# Mutations at the interface of a nanobody and a bacterial metal-binding protein

The surface covered by the binder consisted of helices and a short adjoining loop on a metal-binding protein from Alphaproteobacteria. The binder was a nanobody (VHH), and each candidate was made by mutating the current lead, the best design up to that point. All structures and binding effects were predicted rather than measured, and may be mistaken.

Target sequence: MTTKPRLNICTTCTASNADAPSNPRHGQTLFDRMQELCATRDLPFDLKPVECLTNCKSGCSVALNGSGKWGYVYGNVDPESMIDDLCELASKYAESEKGIVAWRERPDALRRNVIARIPPLD

Starting nanobody: QVQLQESGGGLVQPGGSLRLSCAASGRSFRYADMSWFRQAPGKEREFVATAYAFGGKTFYADSVQGRFTVSRDNAKNTVYLQMNSLKPEDTAVYYCAINTSFTDPNKYDYWGQGTQVTVSS

The two are predicted to dock like this:
Amino acid sequence: MTTKPRLNICTTCTASNADAPSNPRHGQTLFDRMQELCATRDLPFDLKPVECLTNCKSGCSVALNGSGKWGYVYGNVDPESMIDDLCELASKYAESEKGIVAWRERPDALRRNVIARIPPLD
Amino acid sequence: QVQLQESGGGLVQPGGSLRLSCAASGRSFRYADMSWFRQAPGKEREFVATAYAFGGKTFYADSVQGRFTVSRDNAKNTVYLQMNSLKPEDTAVYYCAINTSFTDPNKYDYWGQGTQVTVSS
């Protein structure tokens, strides 16, 4: 039995394209919209809110991880325009045995948003 | 370039059966919802059935529930509609349509050309 991979969403981030912080924060808005989708759709990944991914200048920030998979940190995620792209990316990640989503298979809006990757636990 | 091609339509007697296929090419639609719509002459296009991308789940219009079965083969990038116990009112052009949006359940950006189903004695 394999646990679903996790999409971690920084709830305290400000979107990098915003002029000012918002209330609620852009990251919290992103999480809330994703949580509603996961509650109404049968998606192949879980969500986790996190308070900081140490990527404040490239908000909103999210991280994908899963058992046996490479971890990926994405930045500059826009909660107004990238929800569909994020869902597609996370679903492709879930189906990838090693967690690798080839650059050409990434949604166009997120293709260049990878900040870092982390090798899987041994 | 994306193309959706329906097949399997034709003329059938009331009570008969047909199986429609819609093969998509040009990109994978593994993560998209695949649906069937139909349009009878002089009527608005109406929803028939959906095979959702995940969970093996399906949904049907009330008028076809219990008679039609939608399924998909992700390896072949294809959605199917098994139509049993056909009635004259099922006569229509049947279209496959694909929705790649997670946020908008009605954003069907990809449509086939349609296949005619005629149920008459």

Residues were numbered sequentially along each chain, without an antibody numbering scheme. All three binding loops, CDR1 to CDR3, touched the target.

## Asn101 and Tyr102

Asparagine in place of Ser101, with tyrosine in place of Phe102, was notable for greatly impairing predicted binding. In CDR3, Ser101 had hydrogen-bonded to target Asp84, while Phe102 lay against target Leu43, Asp84, Cys87 and Glu88. An added hydroxyl may have suited that partly nonpolar site poorly, but the candidate could not be placed reliably on the target.

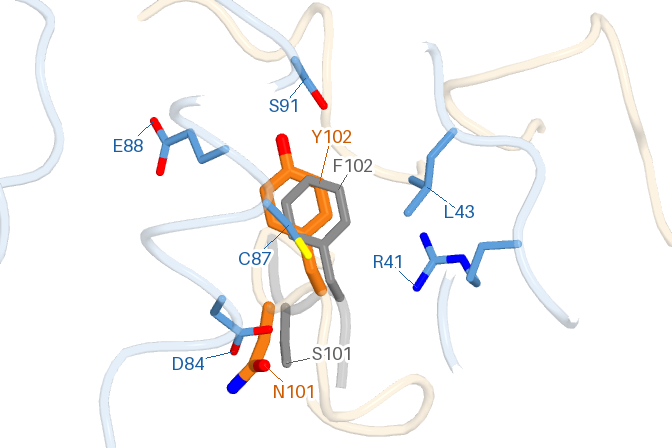
Asn101 and Tyr102 are overlaid on the lead's pose near target Leu43, Asp84 and Cys87, with old side chains gray, new ones orange and target residues blue. These views use one predicted model apiece and draw its polar contacts as dashes; the description keeps to bonds found in a majority of the models.

## Lys31 and Phe103

All told, the candidate with lysine in place of Tyr31 and phenylalanine in place of Thr103 was predicted to bind far more weakly. Tyr31, in CDR1, had rested on target Ser91, Lys92 and Glu95. Thr103, in CDR3, had touched target Leu37 and Ile83 and hydrogen-bonded to Asp84. No dependable complex emerged, although a bulky ring lacking threonine's hydroxyl plausibly fitted badly.

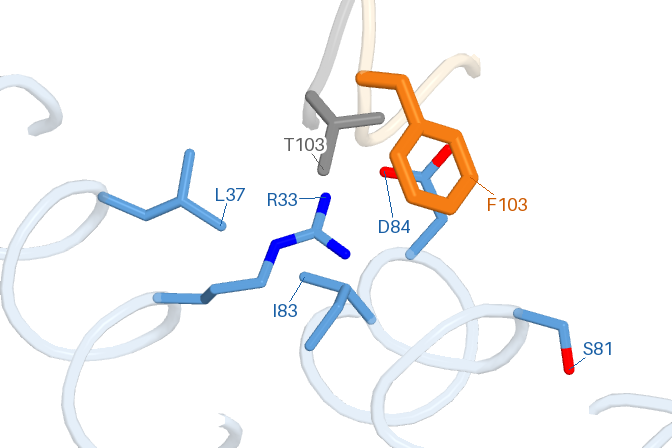
Phenylalanine in place of Thr103 is overlaid on the lead's pose beside target Leu37, Ile83 and Asp84.

## Glu31 and Asn33

With glutamate in place of Tyr31 and asparagine in place of Asp33, the nanobody was expected to bind much less tightly. These CDR1 mutations removed a hydrogen-bond donor to target Glu95 and the charge that had paired with target Arg41. The new geometry was uncertain, but repulsion between Glu31 and the target's glutamates may have compounded those losses.

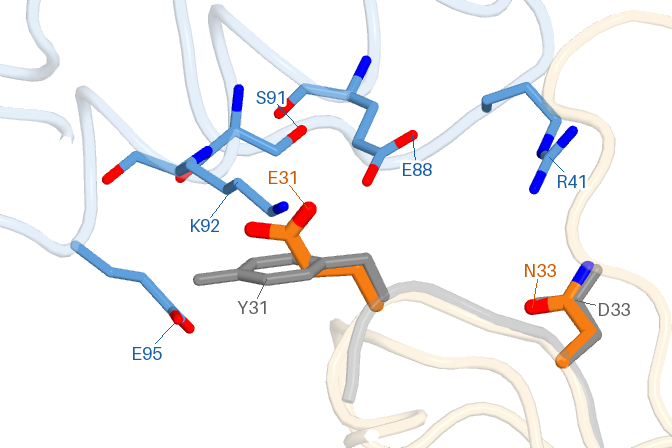
Glu31 and Asn33 are superimposed on the lead's pose near target Arg41, Glu88 and Glu95.

## Tyr57 and Asn102

With tyrosine in place of Lys57 and asparagine in place of Phe102, modelled engagement faded sharply. Lys57, in CDR2, had formed a salt bridge with target Asp42, which tyrosine could not reproduce, and asparagine offered little of phenylalanine's nonpolar surface. Either loss could explain why no clear binding mode was found.

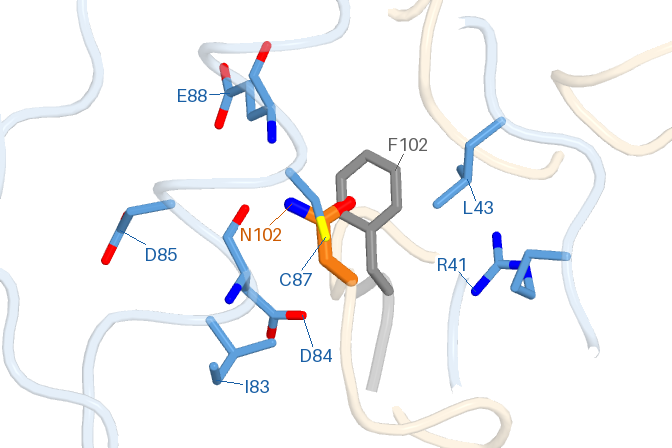
Asparagine in place of Phe102 is overlaid on the lead's pose among target Leu43, Asp84 and Cys87.

## Arg101 and Arg102

Arginine was tried in place of both Ser101 and Phe102; computed binding dropped steeply. Target Asp84 and Glu88 might seem to invite positive charge, yet the nanobody found no convincing placement. Charge attraction probably could not replace a short hydrogen bond and a fitted ring.

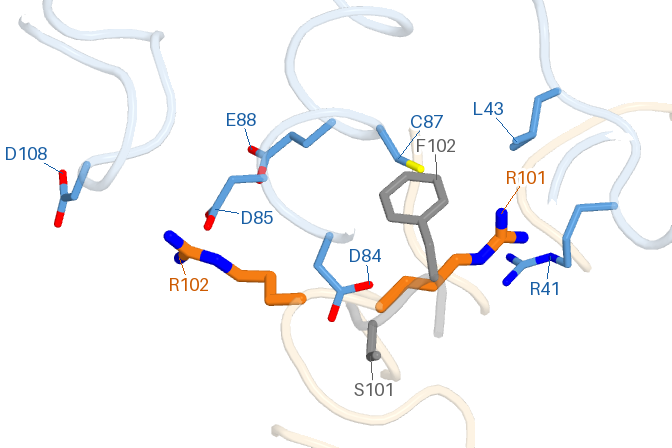
Arg101 and Arg102 are superimposed on the lead's pose near target Arg41, Asp84 and Glu88.

## Ile54 and Arg103

Isoleucine in place of Phe54, with arginine in place of Thr103, merited attention because it severely impaired predicted binding. Phe54, in CDR2, had covered target Leu43, Pro44 and Ser91. Isoleucine may have covered them less well, or arginine may have crowded threonine's site; the new contacts were too uncertain to tell.

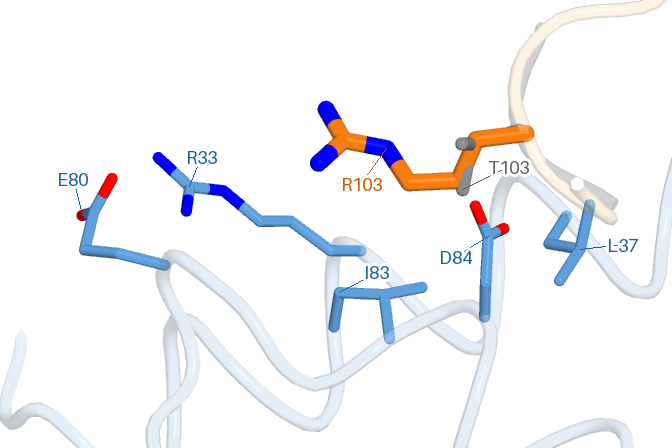
Arginine in place of Thr103 is shown with target Arg33, Leu37, Ile83 and Asp84.

## Ala31 and Tyr54

Overall, the candidate with alanine in place of Tyr31 and tyrosine in place of Phe54 bound far more weakly in the model. Alanine removed most of a side chain lying along the target helix, while tyrosine added a polar group to the ring beside target Leu43 and Pro44. Without a trustworthy structure, both remained possible causes.

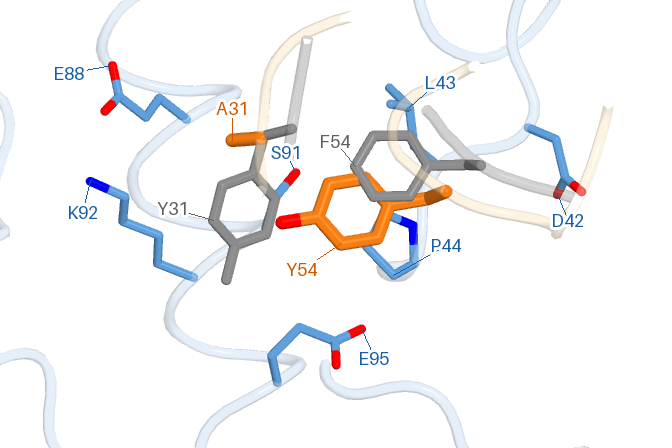
Ala31 and Tyr54 are shown with target Leu43, Pro44, Ser91 and Glu95.

## Met54 and Val102

With methionine in place of Phe54 and valine in place of Phe102, binding was expected to be much looser. Both rings flanking target Leu43 were gone, and the nanobody's position was unresolved. Since both replacements were nonpolar, size and shape appeared to matter beyond hydrophobicity. The starting design remained the current lead.

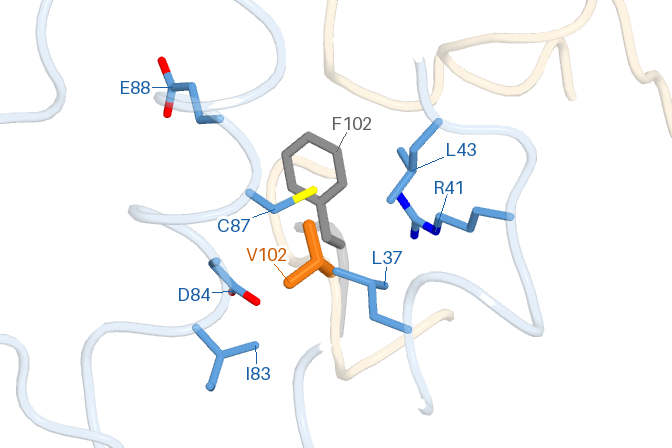
Valine in place of Phe102 is shown among target Leu37, Leu43 and Cys87.

## Ile30 and Arg105

With isoleucine in place of Arg30 and arginine in place of Pro105, predicted engagement intensified. In CDR1, Ile30 gave up a salt bridge to target Glu95 but lay against both Lys92 and Glu95, whose carbon chains can support nonpolar contact. In CDR3, where proline had made no lasting contact, Arg105 touched target Arg41 despite their like charges.

Elsewhere, binder Ser28 gained a backbone hydrogen bond with target Glu105, and binder Arg27 approached the similarly charged target Lys92. Binder Tyr31 exchanged target Ser91 and Glu95 for Glu88. Neither mutation could be credited alone, and both passed into the current lead.

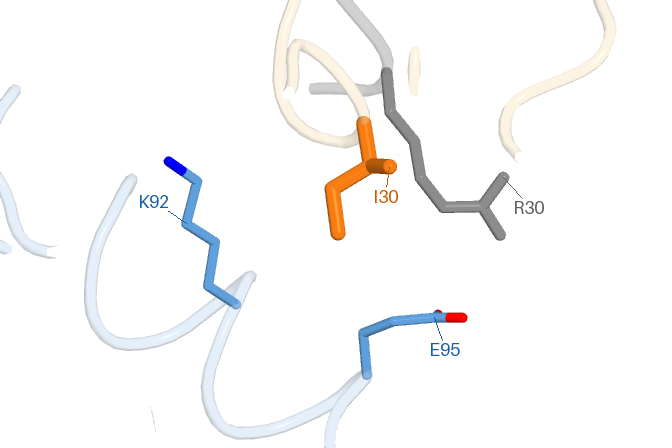
Isoleucine in place of Arg30 is shown beside target Lys92 and Glu95.

## Val31

Valine was tried in place of Tyr31; modelled binding rose. Tyrosine had touched target Glu88 and Lys92, whereas valine sat against Ser91 and Lys92. Binder Ile30 lost its contact with target Lys92, but Lys57 regained its salt bridge to target Asp42, and Phe102 and Thr103 settled against target Glu88 and Asp84, respectively. The smaller side chain may have let the other loops seat better. This candidate became the current lead.

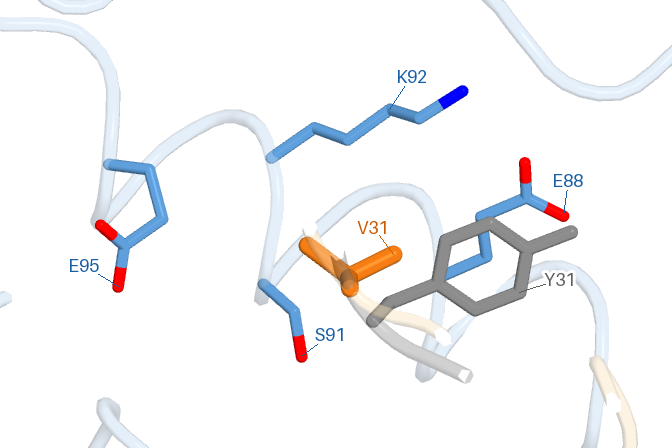
Valine in place of Tyr31 is shown with target Glu88, Ser91 and Lys92.

## His102

Histidine in place of Phe102 was instructive because it impaired predicted binding. It preserved the backbone hydrogen bonds to target Arg41 and Asp84 and the contacts with Cys87 and Glu88, but lost target Leu43. Although binder Phe54 gained a contact with target Glu95, the smaller, more polar ring apparently served this site less well.

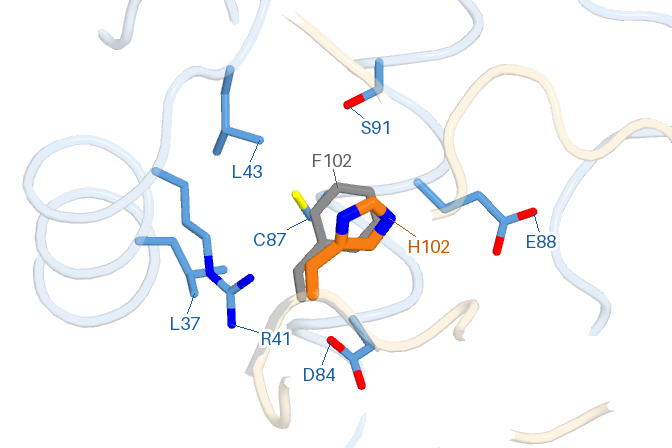
Histidine in place of Phe102 is shown among target Leu43, Cys87 and Glu88.

## Arg54 and Val102

Taken together, arginine in place of Phe54 and valine in place of Phe102 gave far weaker computed binding. Arg54 formed a salt bridge with target Asp42, but left Leu43 and Ser91 and approached the target's positive Lys4. Val102 kept the backbone hydrogen bonds and touched target Leu37 and Cys87. Neither position now reached target Leu43, a plausible reason for the decline.

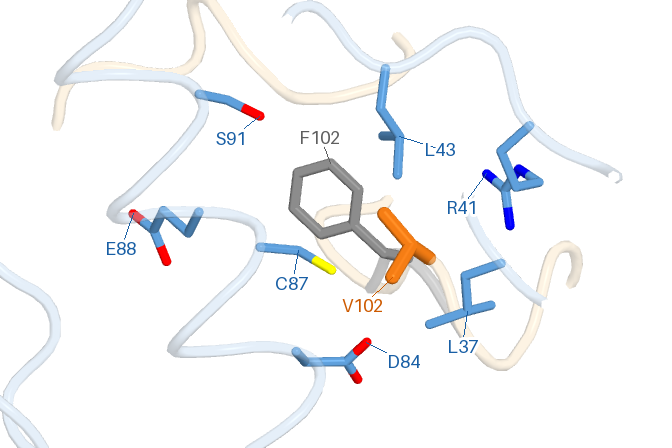
Valine in place of Phe102 is shown with target Leu37, Arg41, Leu43 and Cys87.

## Asp28 and Tyr30

With aspartate in place of Ser28 and tyrosine in place of Ile30, the nanobody was expected to bind more tightly. Both old CDR1 residues had only grazed the target. Asp28 formed a salt bridge with target Lys92, albeit near the negative Glu88, while Tyr30 lay across target Lys92 and Glu95 and hydrogen-bonded to Glu105. The pair seemed to secure a loose edge of the interface, and both entered the current lead.

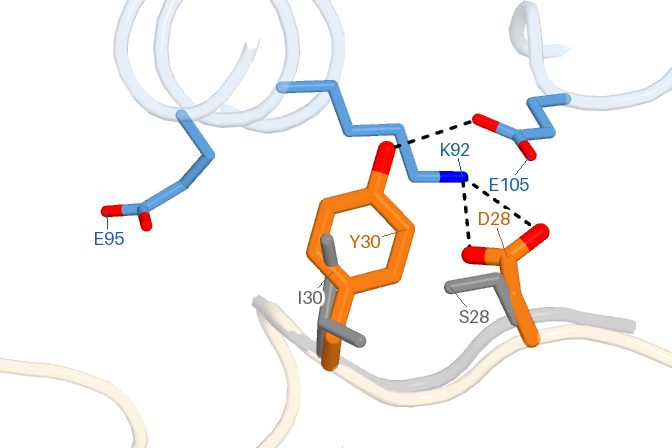
Asp28 and Tyr30 are shown with target Lys92, Glu95 and Glu105.

## Tyr31 and Pro105

With tyrosine in place of Val31 and proline in place of Arg105, both starting residues, predicted engagement faded greatly. Tyr31 hydrogen-bonded to target Glu88, but the links from binder Asp28 to target Lys92 and from binder Tyr30 to target Glu105 disappeared. Proline also forfeited arginine's hydrogen bond to the backbone of target Thr40. The larger ring may have displaced its neighbours, though the two effects were not separated.

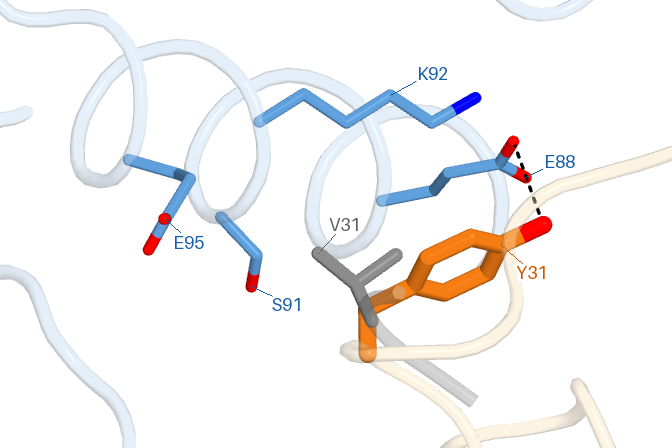
Tyrosine in place of Val31 is shown beside target Glu88, Ser91 and Lys92.

## Ile102 and Leu105

Isoleucine in place of Phe102 was tried with leucine in place of Arg105; modelled binding fell sharply. No reliable arrangement was obtained, but CDR3 presumably missed the ring beside target Leu43, the hydrogen bond to target Thr40, or both.

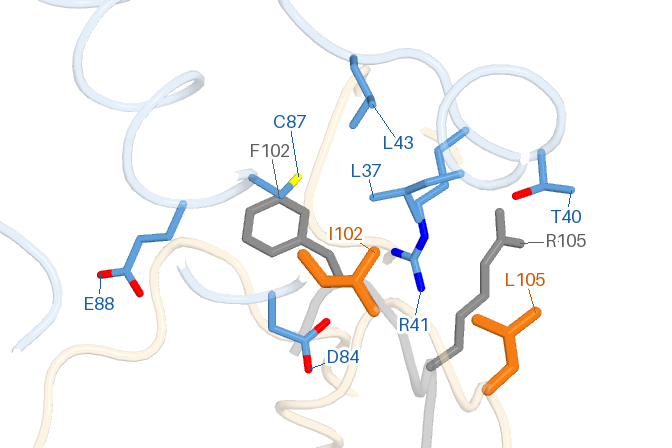
Ile102 and Leu105 are shown with target Thr40, Arg41, Leu43 and Cys87.

## Trp27 and Val103

Tryptophan in place of Arg27, with valine in place of Thr103, was of interest because it greatly impaired predicted binding. Arg27, in CDR1, had formed a salt bridge with target Glu88. Valine resembles threonine in shape but lacks the hydroxyl that bonded to target Asp84. Either polar loss might have been responsible, but the complex was poorly defined. The current lead was retained.

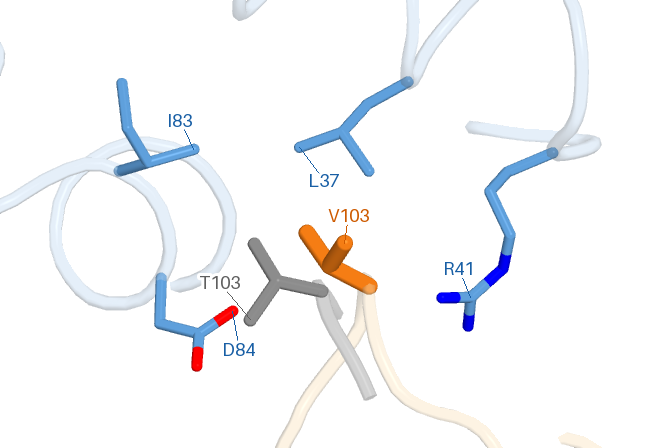
Valine in place of Thr103 is overlaid on the lead's pose near target Leu37, Ile83 and Asp84.

## The design carrying Asp28, Tyr30, Val31 and Arg105

The best design carried aspartate in place of Ser28, tyrosine in place of Arg30, valine in place of Tyr31 and arginine in place of Pro105. It was predicted to bind far better than the starting nanobody, with a confidently modelled interface.

Final nanobody: QVQLQESGGGLVQPGGSLRLSCAASGRDFYVADMSWFRQAPGKEREFVATAYAFGGKTFYADSVQGRFTVSRDNAKNTVYLQMNSLKPEDTAVYYCAINTSFTDRNKYDYWGQGTQVTVSS

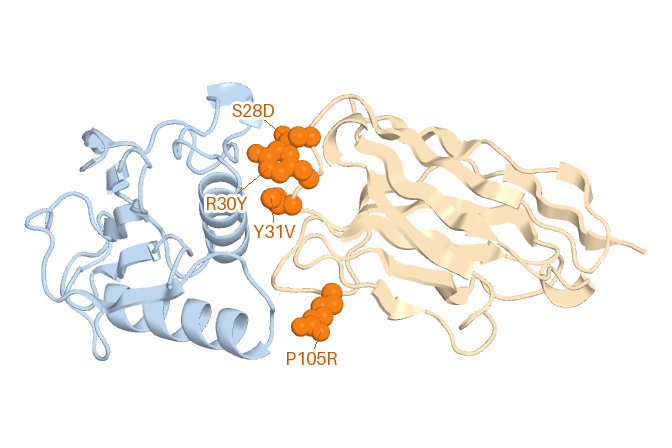
The whole final complex is shown with the target pale blue, the binder pale orange and the mutated side chains as orange spheres.

The predictions favored phenylalanines at binder positions 54 and 102, flanking target Leu43, and small hydroxyl-bearing residues at 101 and 103, bonded to target Asp84. Every candidate that altered these positions fared worse, although only position 102 was tested alone. The better designs also retained binder Asp33 and Lys57, opposite target Arg41 and Asp42.

Along the target's charged helix, the predictions favored a compact nonpolar residue at binder position 31, together with aspartate at 28, tyrosine at 30 and the original arginine at 27. Binder Arg105, reaching target Thr40, accompanied these gains without being isolated. The predictions argued against smaller or more polar replacements for Phe102 and, less directly, against adding bulk at Thr103 or removing its hydroxyl.